Edits to an antibody against an archaeal cyclophilin-like domain

The surface covered by this antibody Fv is a patch of strands and loops that mixes hydrophobic side chains with basic and polar ones. It belongs to the target, an archaeal cyclophilin TM1367-like domain-containing protein.

Target sequence: MNSDAGLVPITIELFSIGQINGHIIRYIAPHSADAIIDKIPFVLRGRFNFGPKKYWTLLGLGIHKGPNSKSRKHVERGDIVYNPKTDELIIVIENVEMPNKVNLIGKVSSNLELLLEAKNGLNTKILKKH

Starting antibody: VH: QVQLQESGAEVMKPGASVKISCKATGYSIIHFNMEWMKQRPGGGLEYIGEINAVVGKPYYNEKFKGKATFTADTSSNTAYMQLSSLTSEDSAVYYCARLSEDESYWGQGTTLTVSS VL: DIELTQSPATLSVTPGDSVSLSCRASQSVGEELHWYQQKSHEPPRLLIKYFTELASGIPSRFSGSGSGTDFTLSINSVETEDFGMYFCGQDYGYTYTFGGGTKLEIK

Here is the predicted structure of the unmutated complex.
């Protein structure tokens, strides 16, 4: 079926709130992306950055992968990134410069605005979409 | 309207085990992790650990590994902490909590007295 | 683990006095420093989140300040209901730690 095996559709479930749709991009940071795909499904607690809500961070991912030549500090609304320094998965709400270089591993496709209803500590589930 | 209701005070002998319950109302324990705290006489608070009720995965502070065991029952919306091999050092008030950076909710506390 | 050291251990004041309570972290906790009040036989109550932001329903006589490793809770014109224990707590890592507390008592 799947005409682009480099894109893995996912759902990001915000418990009590709803579901965000997106995909993992396997070919930009393949070691991080494939390690994340191998862990799906998982549930981690999330939290916002301090100050204005720019991104939602899922804590304790547990893949411990490093940066690569495409790692960047500038991230844009809808990016799904892996932070190799902290071993965390991050969903970007608004354009921002990260404190360190991160690996782009996916994009949100719809319902990103639901994150603004979340509270710090909320369990967040990542699922493959079939 | 979030409330955490703990089980009542316990008086136990050394070497026994005790199980403290924490029933949540106003939210589901699958939405947020449940934390457990110990407070000794004199006011010091210690983080015991937490449980993710979705997967039943606990995290324990190193100091409490082998002492505390967390479980959760999502059908009754209740978290549990068992303390084993009790000594007088375990005499304290124990809290369950849902600690959010925007909010904090605490149970009323469970007083445990371990005496010979 | 990150250690939080509170000082003084006890602060004896008269209602109407202004006071400052100190919390020092063994390493930077960024913005993840919170203050709690605990009255006798009650669970802790969140006073200040992110070292400066008043929690809901907390009077404006309470304020927080600091940076990195040094944090201060200030109470302007202490009222009789303010006496009790005060704790700082941090969750910068994946674990929580708390200071030993400052007892605010009537002189």
């Amino acid at each position: 079926m799947n005409s682009d095996a480099g894109l893995v559709p996912i759902t990001i479930e915000l418990f009590s709130i709803g579901q965000i749709n997106g995909h993992i991009i396997r070919y930009i940071a393949p070691h991080s992306a494939d390690a994340i795909i191998d862990k799906i499904p998982f549930v981690l607690r999330g939290r916002f950055n301090f100050g204005p809500k720019k991104y939602w961070t899922l804590l304790g991912l547990g893949i411990h992968k490093g940066p690569n030549s495409k790692s960047r500090k500038h991230v844009e609304r809808g990016d799904i990134v892996y932070n190799p320094k902290t071993d965390e998965l991050i969903i970007v709400i608004e354009n921002v410069e990260m404190p360190n270089k991160v690996n782009l591993i996916g994009k949100v496709s719809s319902n990103l605005e639901l994150l603004l209803e979340a509270k710090n500590g909320l369990n967040t589930k990542i699922l493959k979409k079939h | 309207q979030v409330q955490l209701q703990e089980s009542g005070a316990e008086v136990m002998k050394p070497g026994a085990s005790v199980k403290i319950s924490c029933k949540a109302t106003g939210y589901s324990i699958i939405h947020f992790n449940m934390e457990w705290m110990k407070q000794r006489p004199g006011g010091g608070l210690e983080y015991i650990g937490e449980i993710n009720a979705v997967v039943g995965k606990p995290y324990y502070n190193e100091k409490f590994k082998g002492k505390a065991t967390f479980t959760a029952d999502t059908s009754s919306n209740t978290a549990y902490m068992q303390l084993s091999s009790l000594t007088s050092e375990d005499s304290a008030v124990y809290y369950c909590a849902r600690l959010s950076e925007d909010e904090s909710y605490w149970g009323q506390g469970t007083t445990l007295t371990v005496s010979s | 683990d990150i250690e939080l050291t509170q000082s003084p251990a006890t602060l004896s004041v008269t209602p109407g006095d202004s006071v400052s309570l100190s919390c020092r972290a063994s390493q930077s906790v960024g913005e993840e420093l919170h203050w709690y009040q605990q009255k006798s036989h009650e669970p802790p109550r969140l006073l200040i989140k992110y070292f400066t932001e008043l929690a809901s329903g907390i009077p404006s006589r309470f304020s927080g300040s600091g940076s990195g490793t040094d944090f201060t809770l200030s109470i302007n014109s202490v009222e009789t209901e303010d006496f009790g224990m005060y704790f700082c707590g941090q969750d910068y890592g994946y674990t929580y730690t708390f200071g030993g507390g400052t007892k605010l008592e009537i002189k």

All structures and outcomes here were predicted computationally, and none was confirmed by experiment. Numbering is sequential along each chain. H: and L: mark the heavy and light chains, and unprefixed residues are the target's.

At the start, the heavy chain lay against Phe15, Ser16, Val43 and the stretch from Lys119 to Asn123, and offered carboxylates to Arg45, Arg47 and Lys119. The light chain reached Phe50, Leu59 and their surroundings. Each variant was built on, and compared with, the best design so far, called the template.

The H:F32V variant was predicted to perform worse than the template. In CDR-H1, H:Phe32 had rested on Gly121 and Leu122, and with valine the complex could not be modelled reliably. Glycine leaves its backbone open to a flat ring, and valine was probably too short to cover it.

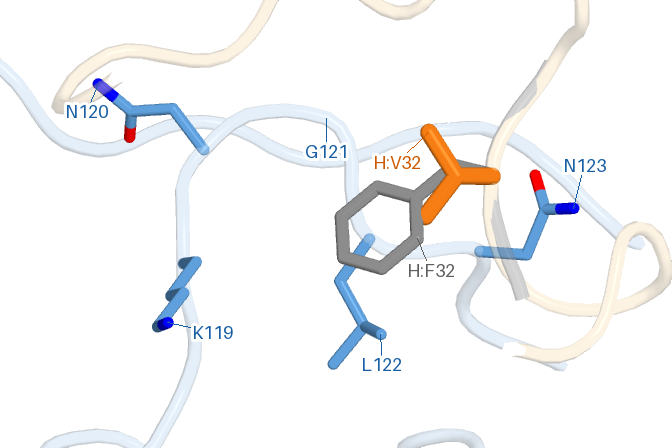
H:F32V overlaid on the template's pose near Gly121 and Leu122, with the old side chain gray, the new one orange and target residues blue. Each close-up shows one of several predicted models, with close polar atoms joined by dashes; the text counts only contacts that most of the models share.

Grafting H:N33K onto the template loosened its predicted grip. H:Asn33, also in CDR-H1, had only grazed Arg45 and Asn123, and the lysine variant found no dependable binding position. A long, positive side chain would plausibly be unwelcome beside Arg45.

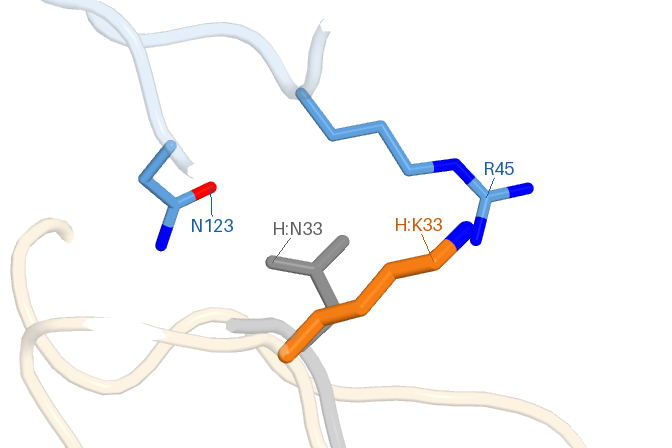
H:N33K overlaid on the template's pose, with Arg45 and Asn123.

Predicted affinity went down with H:F32I and L:Y96M together. The ring over Gly121 and Leu122 was removed, as was a CDR-L3 tyrosine that brushed Arg45, and the placement became uncertain. Losing the phenylalanine could account for this, but the edits cannot be separated.

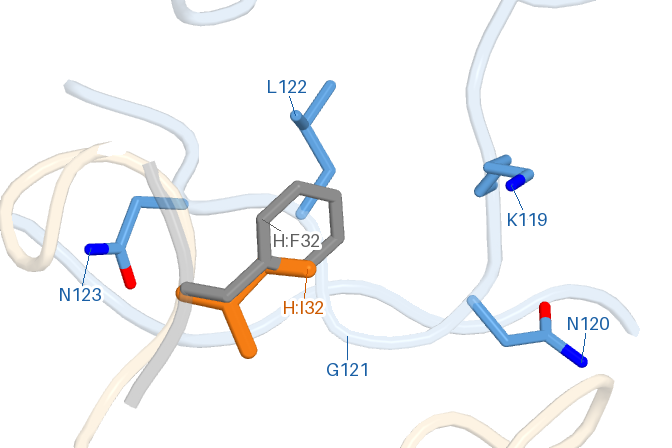
H:F32I beside the stretch from Lys119 to Asn123.

The L:Y50L variant fared worse than the template in the prediction. L:Tyr50, in CDR-L2, had leaned on Phe50 and hydrogen-bonded to Asn120, and the leucine variant gave no trustworthy complex. Leucine lacks both ring and hydroxyl, either of which may have helped steady this template.

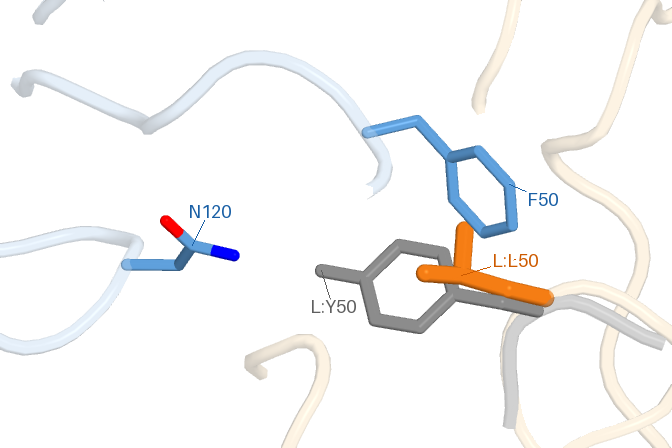
L:Y50L overlaid on the template's pose, with Phe50 and Asn120.

Introducing H:E50D weakened the modelled hold on the target. H:Glu50, in CDR-H2, had formed a salt bridge with Arg45, and with aspartate the antibody could not be placed with confidence. The charge was unchanged, so the shorter reach was the likely problem.

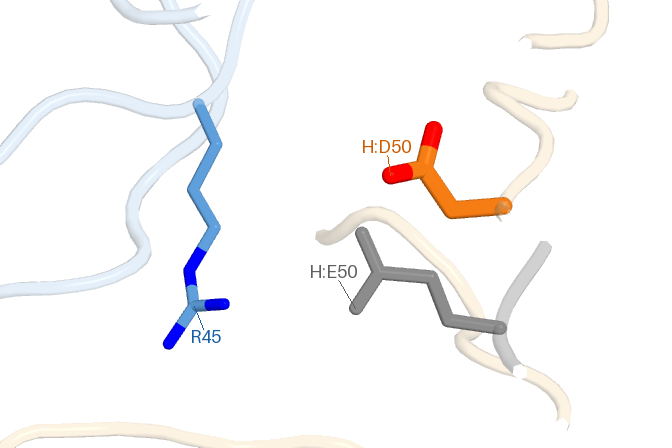
H:E50D and Arg45.

Predicted affinity rose with H:I30T. Like the isoleucine, this CDR-H1 threonine touched Phe15 and hydrogen-bonded to Asn123 through its backbone. Elsewhere, H:Asn52 gained a hydrogen bond to Asn123, while L:Asp91 lost its backbone bond to Arg47 and L:Tyr94 left Gly60. The smaller branched residue may have let the heavy chain settle better, though the contacts give no clear explanation. The edit was kept.

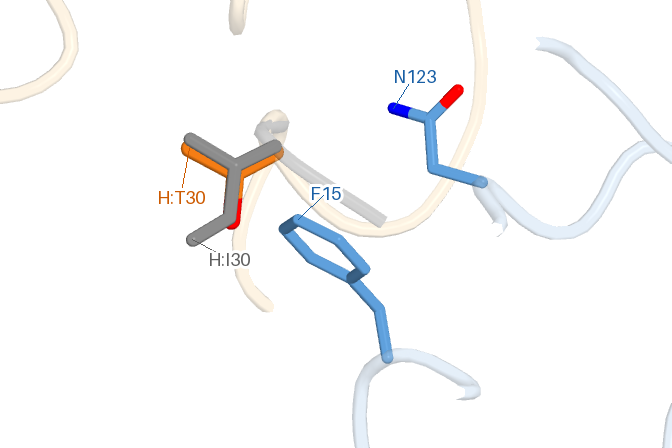
H:I30T with Phe15 and Asn123.

The L:E32Y variant was predicted to perform far better than the template. In CDR-L1, a salt bridge to Arg47 gave way to a tyrosine lying against that arginine, and H:Asp102 gained contact with Asn120, including a hydrogen bond to its backbone. Aromatic rings pair well with arginine, and since H:Glu101 also offered Arg47 a negative charge, a ring was probably worth more than another acid. This became the template.

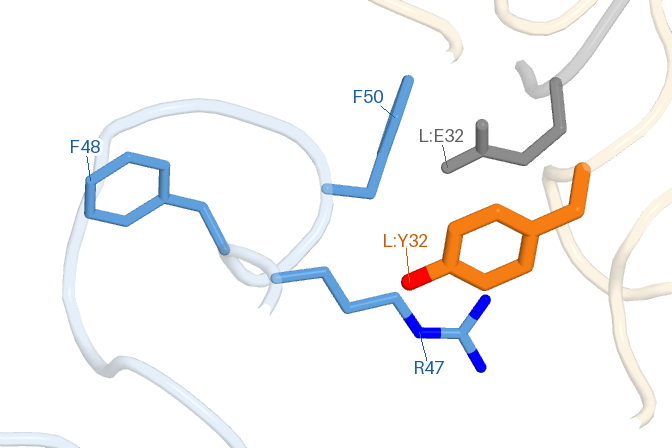
L:E32Y with Arg47, Phe48 and Phe50.

Grafting H:F32Y and H:N52D onto it greatly loosened the predicted grip. H:Phe32 by now touched Lys119 as well as Gly121 and Leu122, and H:Asn52, in CDR-H2, bonded to Asn123. No reliable complex emerged after the edits. The added hydroxyl may have been crowded, or the aspartate may have missed the amide's hydrogen donor, but neither was tested alone.

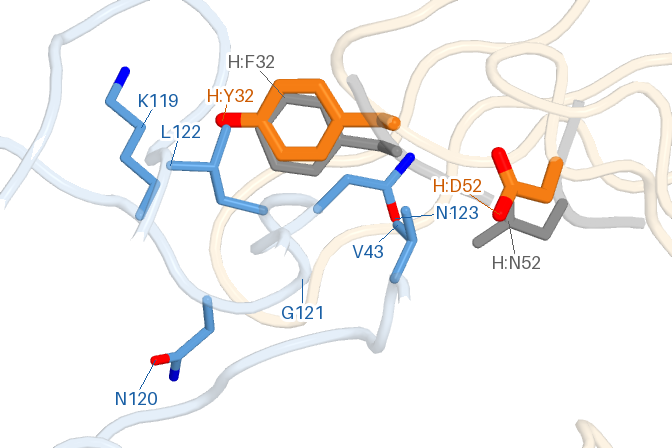
H:F32Y and H:N52D with Val43 and Lys119 through Asn123.

Computed affinity fell sharply with H:V55P and L:Y50D, and the binding position became uncertain. H:Val55 had hardly reached Val43, but proline could have distorted CDR-H2. Aspartate, meanwhile, replaced the tyrosine serving Phe50 and Asn120 with a charge poorly suited to a hydrophobic neighbour. Either could have been responsible.

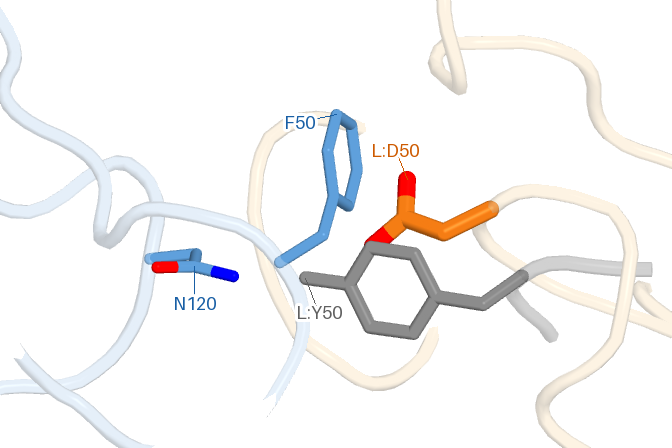
L:Y50D with Phe50 and Asn120.

The H:V54L variant was expected to bind far worse than the template. H:Val54, in CDR-H2, had sat against Phe15, and the leucine variant could not be positioned dependably. Both residues are hydrophobic, which suggests that the extra length or different branching did not fit.

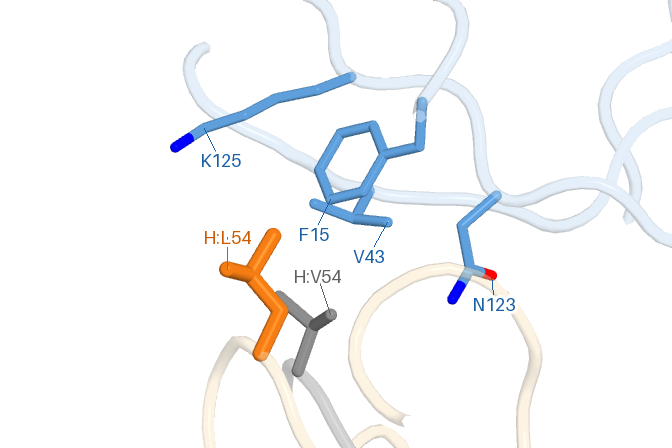
H:V54L with Phe15, Val43, Asn123 and Lys125.

Adding H:N33Q weakened the predicted grip. H:Asn33 now lay against Arg45, and glutamine did the same, so the contacts do not explain the loss. Together with the lysine result, it hints that longer side chains fit poorly here.

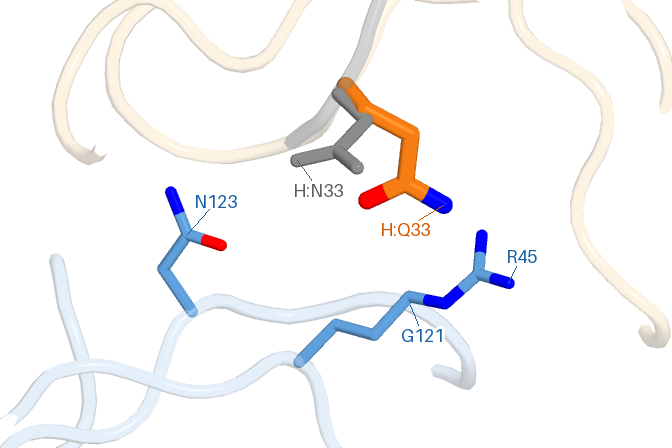
H:N33Q with Arg45, Gly121 and Asn123.

Predicted affinity stayed about the same when L:Y50L was tried on the current template. Leucine kept the contact with Phe50 and gave up the hydrogen bond to Asn120. The same edit had been harmful earlier, so the improved interface had perhaps become less dependent on this tyrosine.

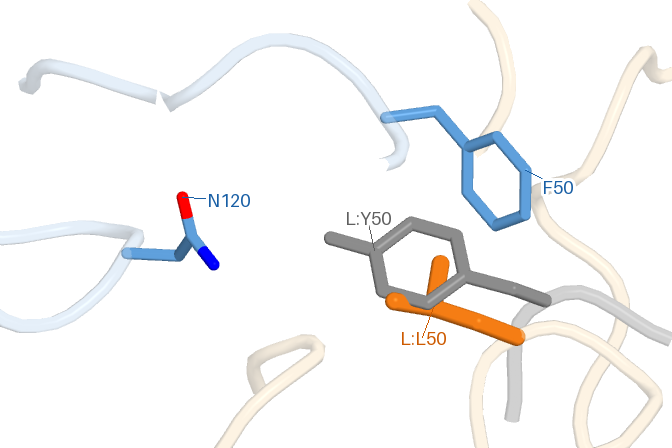
L:Y50L with Phe50 and Asn120.

The L:E31K variant was modelled as roughly on par with the template. Both glutamate and lysine at this CDR-L1 position touched Phe50. That the charge could be reversed suggests the contact relied on the hydrocarbon part of the side chain.

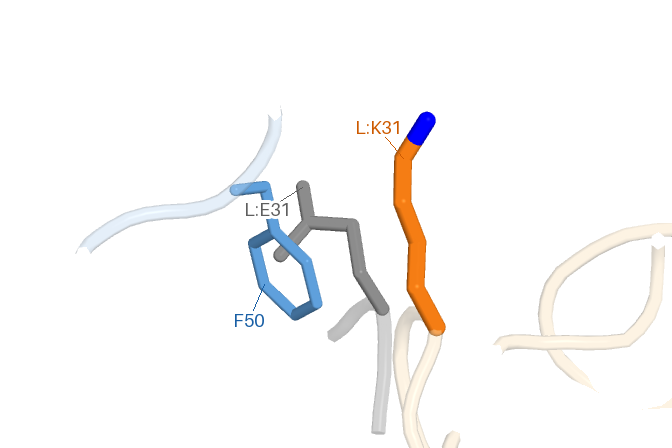
L:E31K beside Phe50.

Grafting H:N52M and H:E103D onto the template left its predicted grip essentially unchanged. Methionine traded the hydrogen bond to Asn123 for packing against Val43, Leu44 and Asn123. In CDR-H3, aspartate kept the salt bridge to Lys119 but lost the glutamate's close packing. H:Val55 also met Val43 and L:Tyr94 engaged Arg45 and Arg47, while H:Thr30 left Phe15 and L:Tyr50 lost its bond to Asn120. Gains and losses apparently cancelled, and the template stayed.

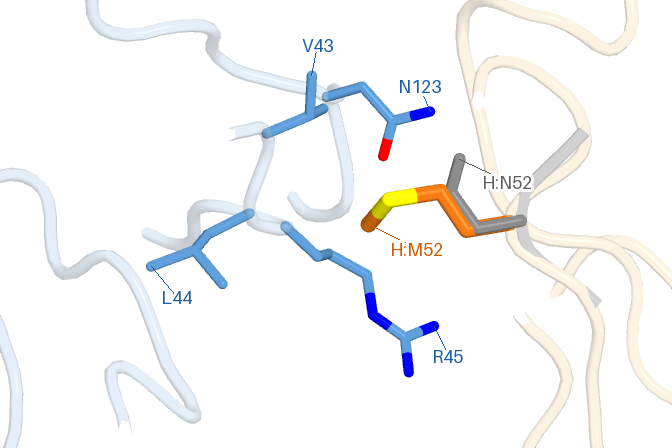
H:N52M with Val43, Leu44, Arg45 and Asn123.

Predicted affinity went up with L:E31Y and L:G93S. Tyrosine took over the glutamate's contact with Phe50, while position L:93, in CDR-L3, had no consistent target contact before or after. Ring against ring is an attractive explanation, but serine may also have stiffened its loop, so neither edit can take the credit. Both were carried forward.

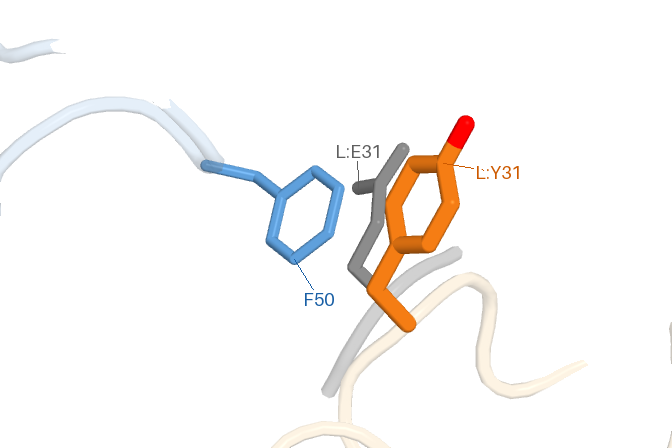
L:E31Y beside Phe50.

The L:Y50Q variant was predicted to perform about as well as the template, and was not adopted. L:Tyr50 now touched Phe50 without bonding to Asn120, and glutamine preserved that contact. As with leucine, a neutral side chain of moderate length seemed sufficient in the improved interface.

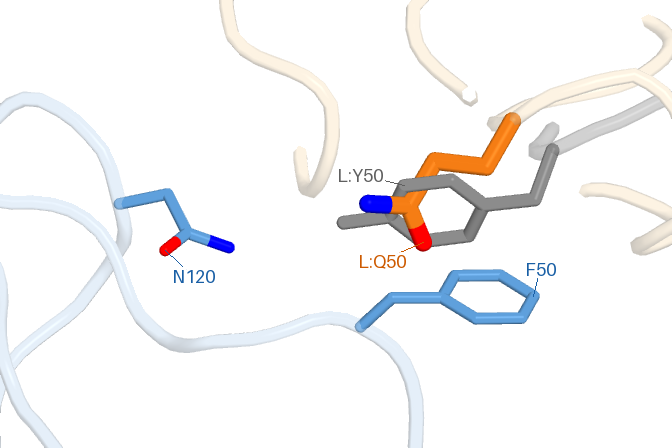
L:Y50Q with Phe50 and Asn120.

Introducing H:F32L greatly loosened the modelled grip. Leucine still reached Gly121 and Leu122 but missed Lys119. H:Asn33 swung from Arg45 to a hydrogen bond with Asn123, H:Asn52 lost its own bond there, H:Ser100 left Asn120, and L:Tyr94 gained a backbone bond to Arg45. The phenyl ring seems to have held its neighbours in register in a way that an aliphatic side chain could not.

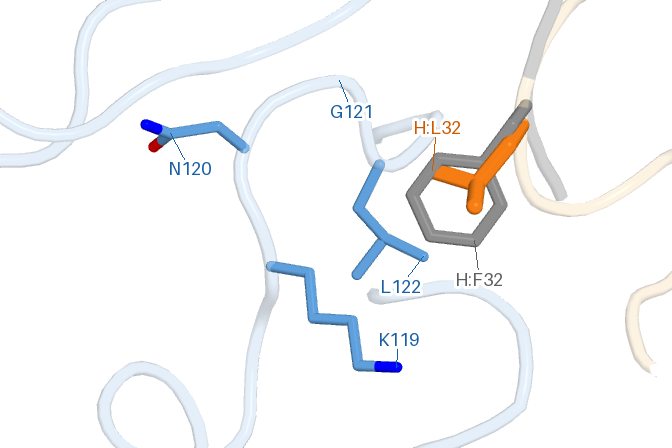
H:F32L with Lys119, Asn120, Gly121 and Leu122.

The best design therefore carried H:I30T, L:E31Y, L:E32Y and L:G93S. It was predicted to bind far better than the starting antibody, with a confidently modelled interface.

Final antibody: VH: QVQLQESGAEVMKPGASVKISCKATGYSITHFNMEWMKQRPGGGLEYIGEINAVVGKPYYNEKFKGKATFTADTSSNTAYMQLSSLTSEDSAVYYCARLSEDESYWGQGTTLTVSS VL: DIELTQSPATLSVTPGDSVSLSCRASQSVGYYLHWYQQKSHEPPRLLIKYFTELASGIPSRFSGSGSGTDFTLSINSVETEDFGMYFCGQDYSYTYTFGGGTKLEIK

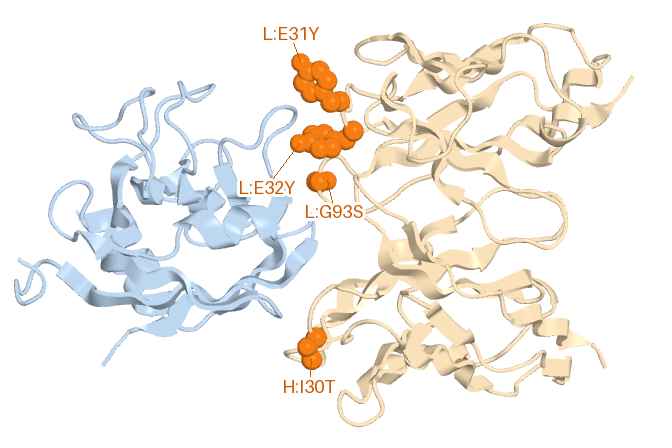
The final complex, with the target pale blue, the antibody pale orange and side chains that differ from the start as orange spheres.

For this target, the predictions favor acids and aromatic rings around its basic residues. Arg45 was held by H:Glu35 and H:Glu50, the latter apparently needing its full length. Arg47 took salt bridges from H:Glu101 and L:Asp91 and packing from L:Tyr94 and L:Tyr32, where tyrosine was much preferred to glutamate. Lys119 paired with H:Glu103, and Asn120 with H:Asp102.

The predictions also favor phenylalanine at H:32 over Lys119, Gly121 and Leu122, a short asparagine at H:33, and compact branched residues, H:Thr30 and H:Val54, against Phe15. Asn123 was met by the CDR-H1 backbone and H:Asn52. Phe50 was more permissive: tyrosine suited L:31 when accompanied by L:Ser93, and L:50 accepted leucine or glutamine in the later templates. The changes to avoid, on these predictions, are replacing H:Phe32, lengthening H:Asn33 or H:Val54, and shortening H:Glu50.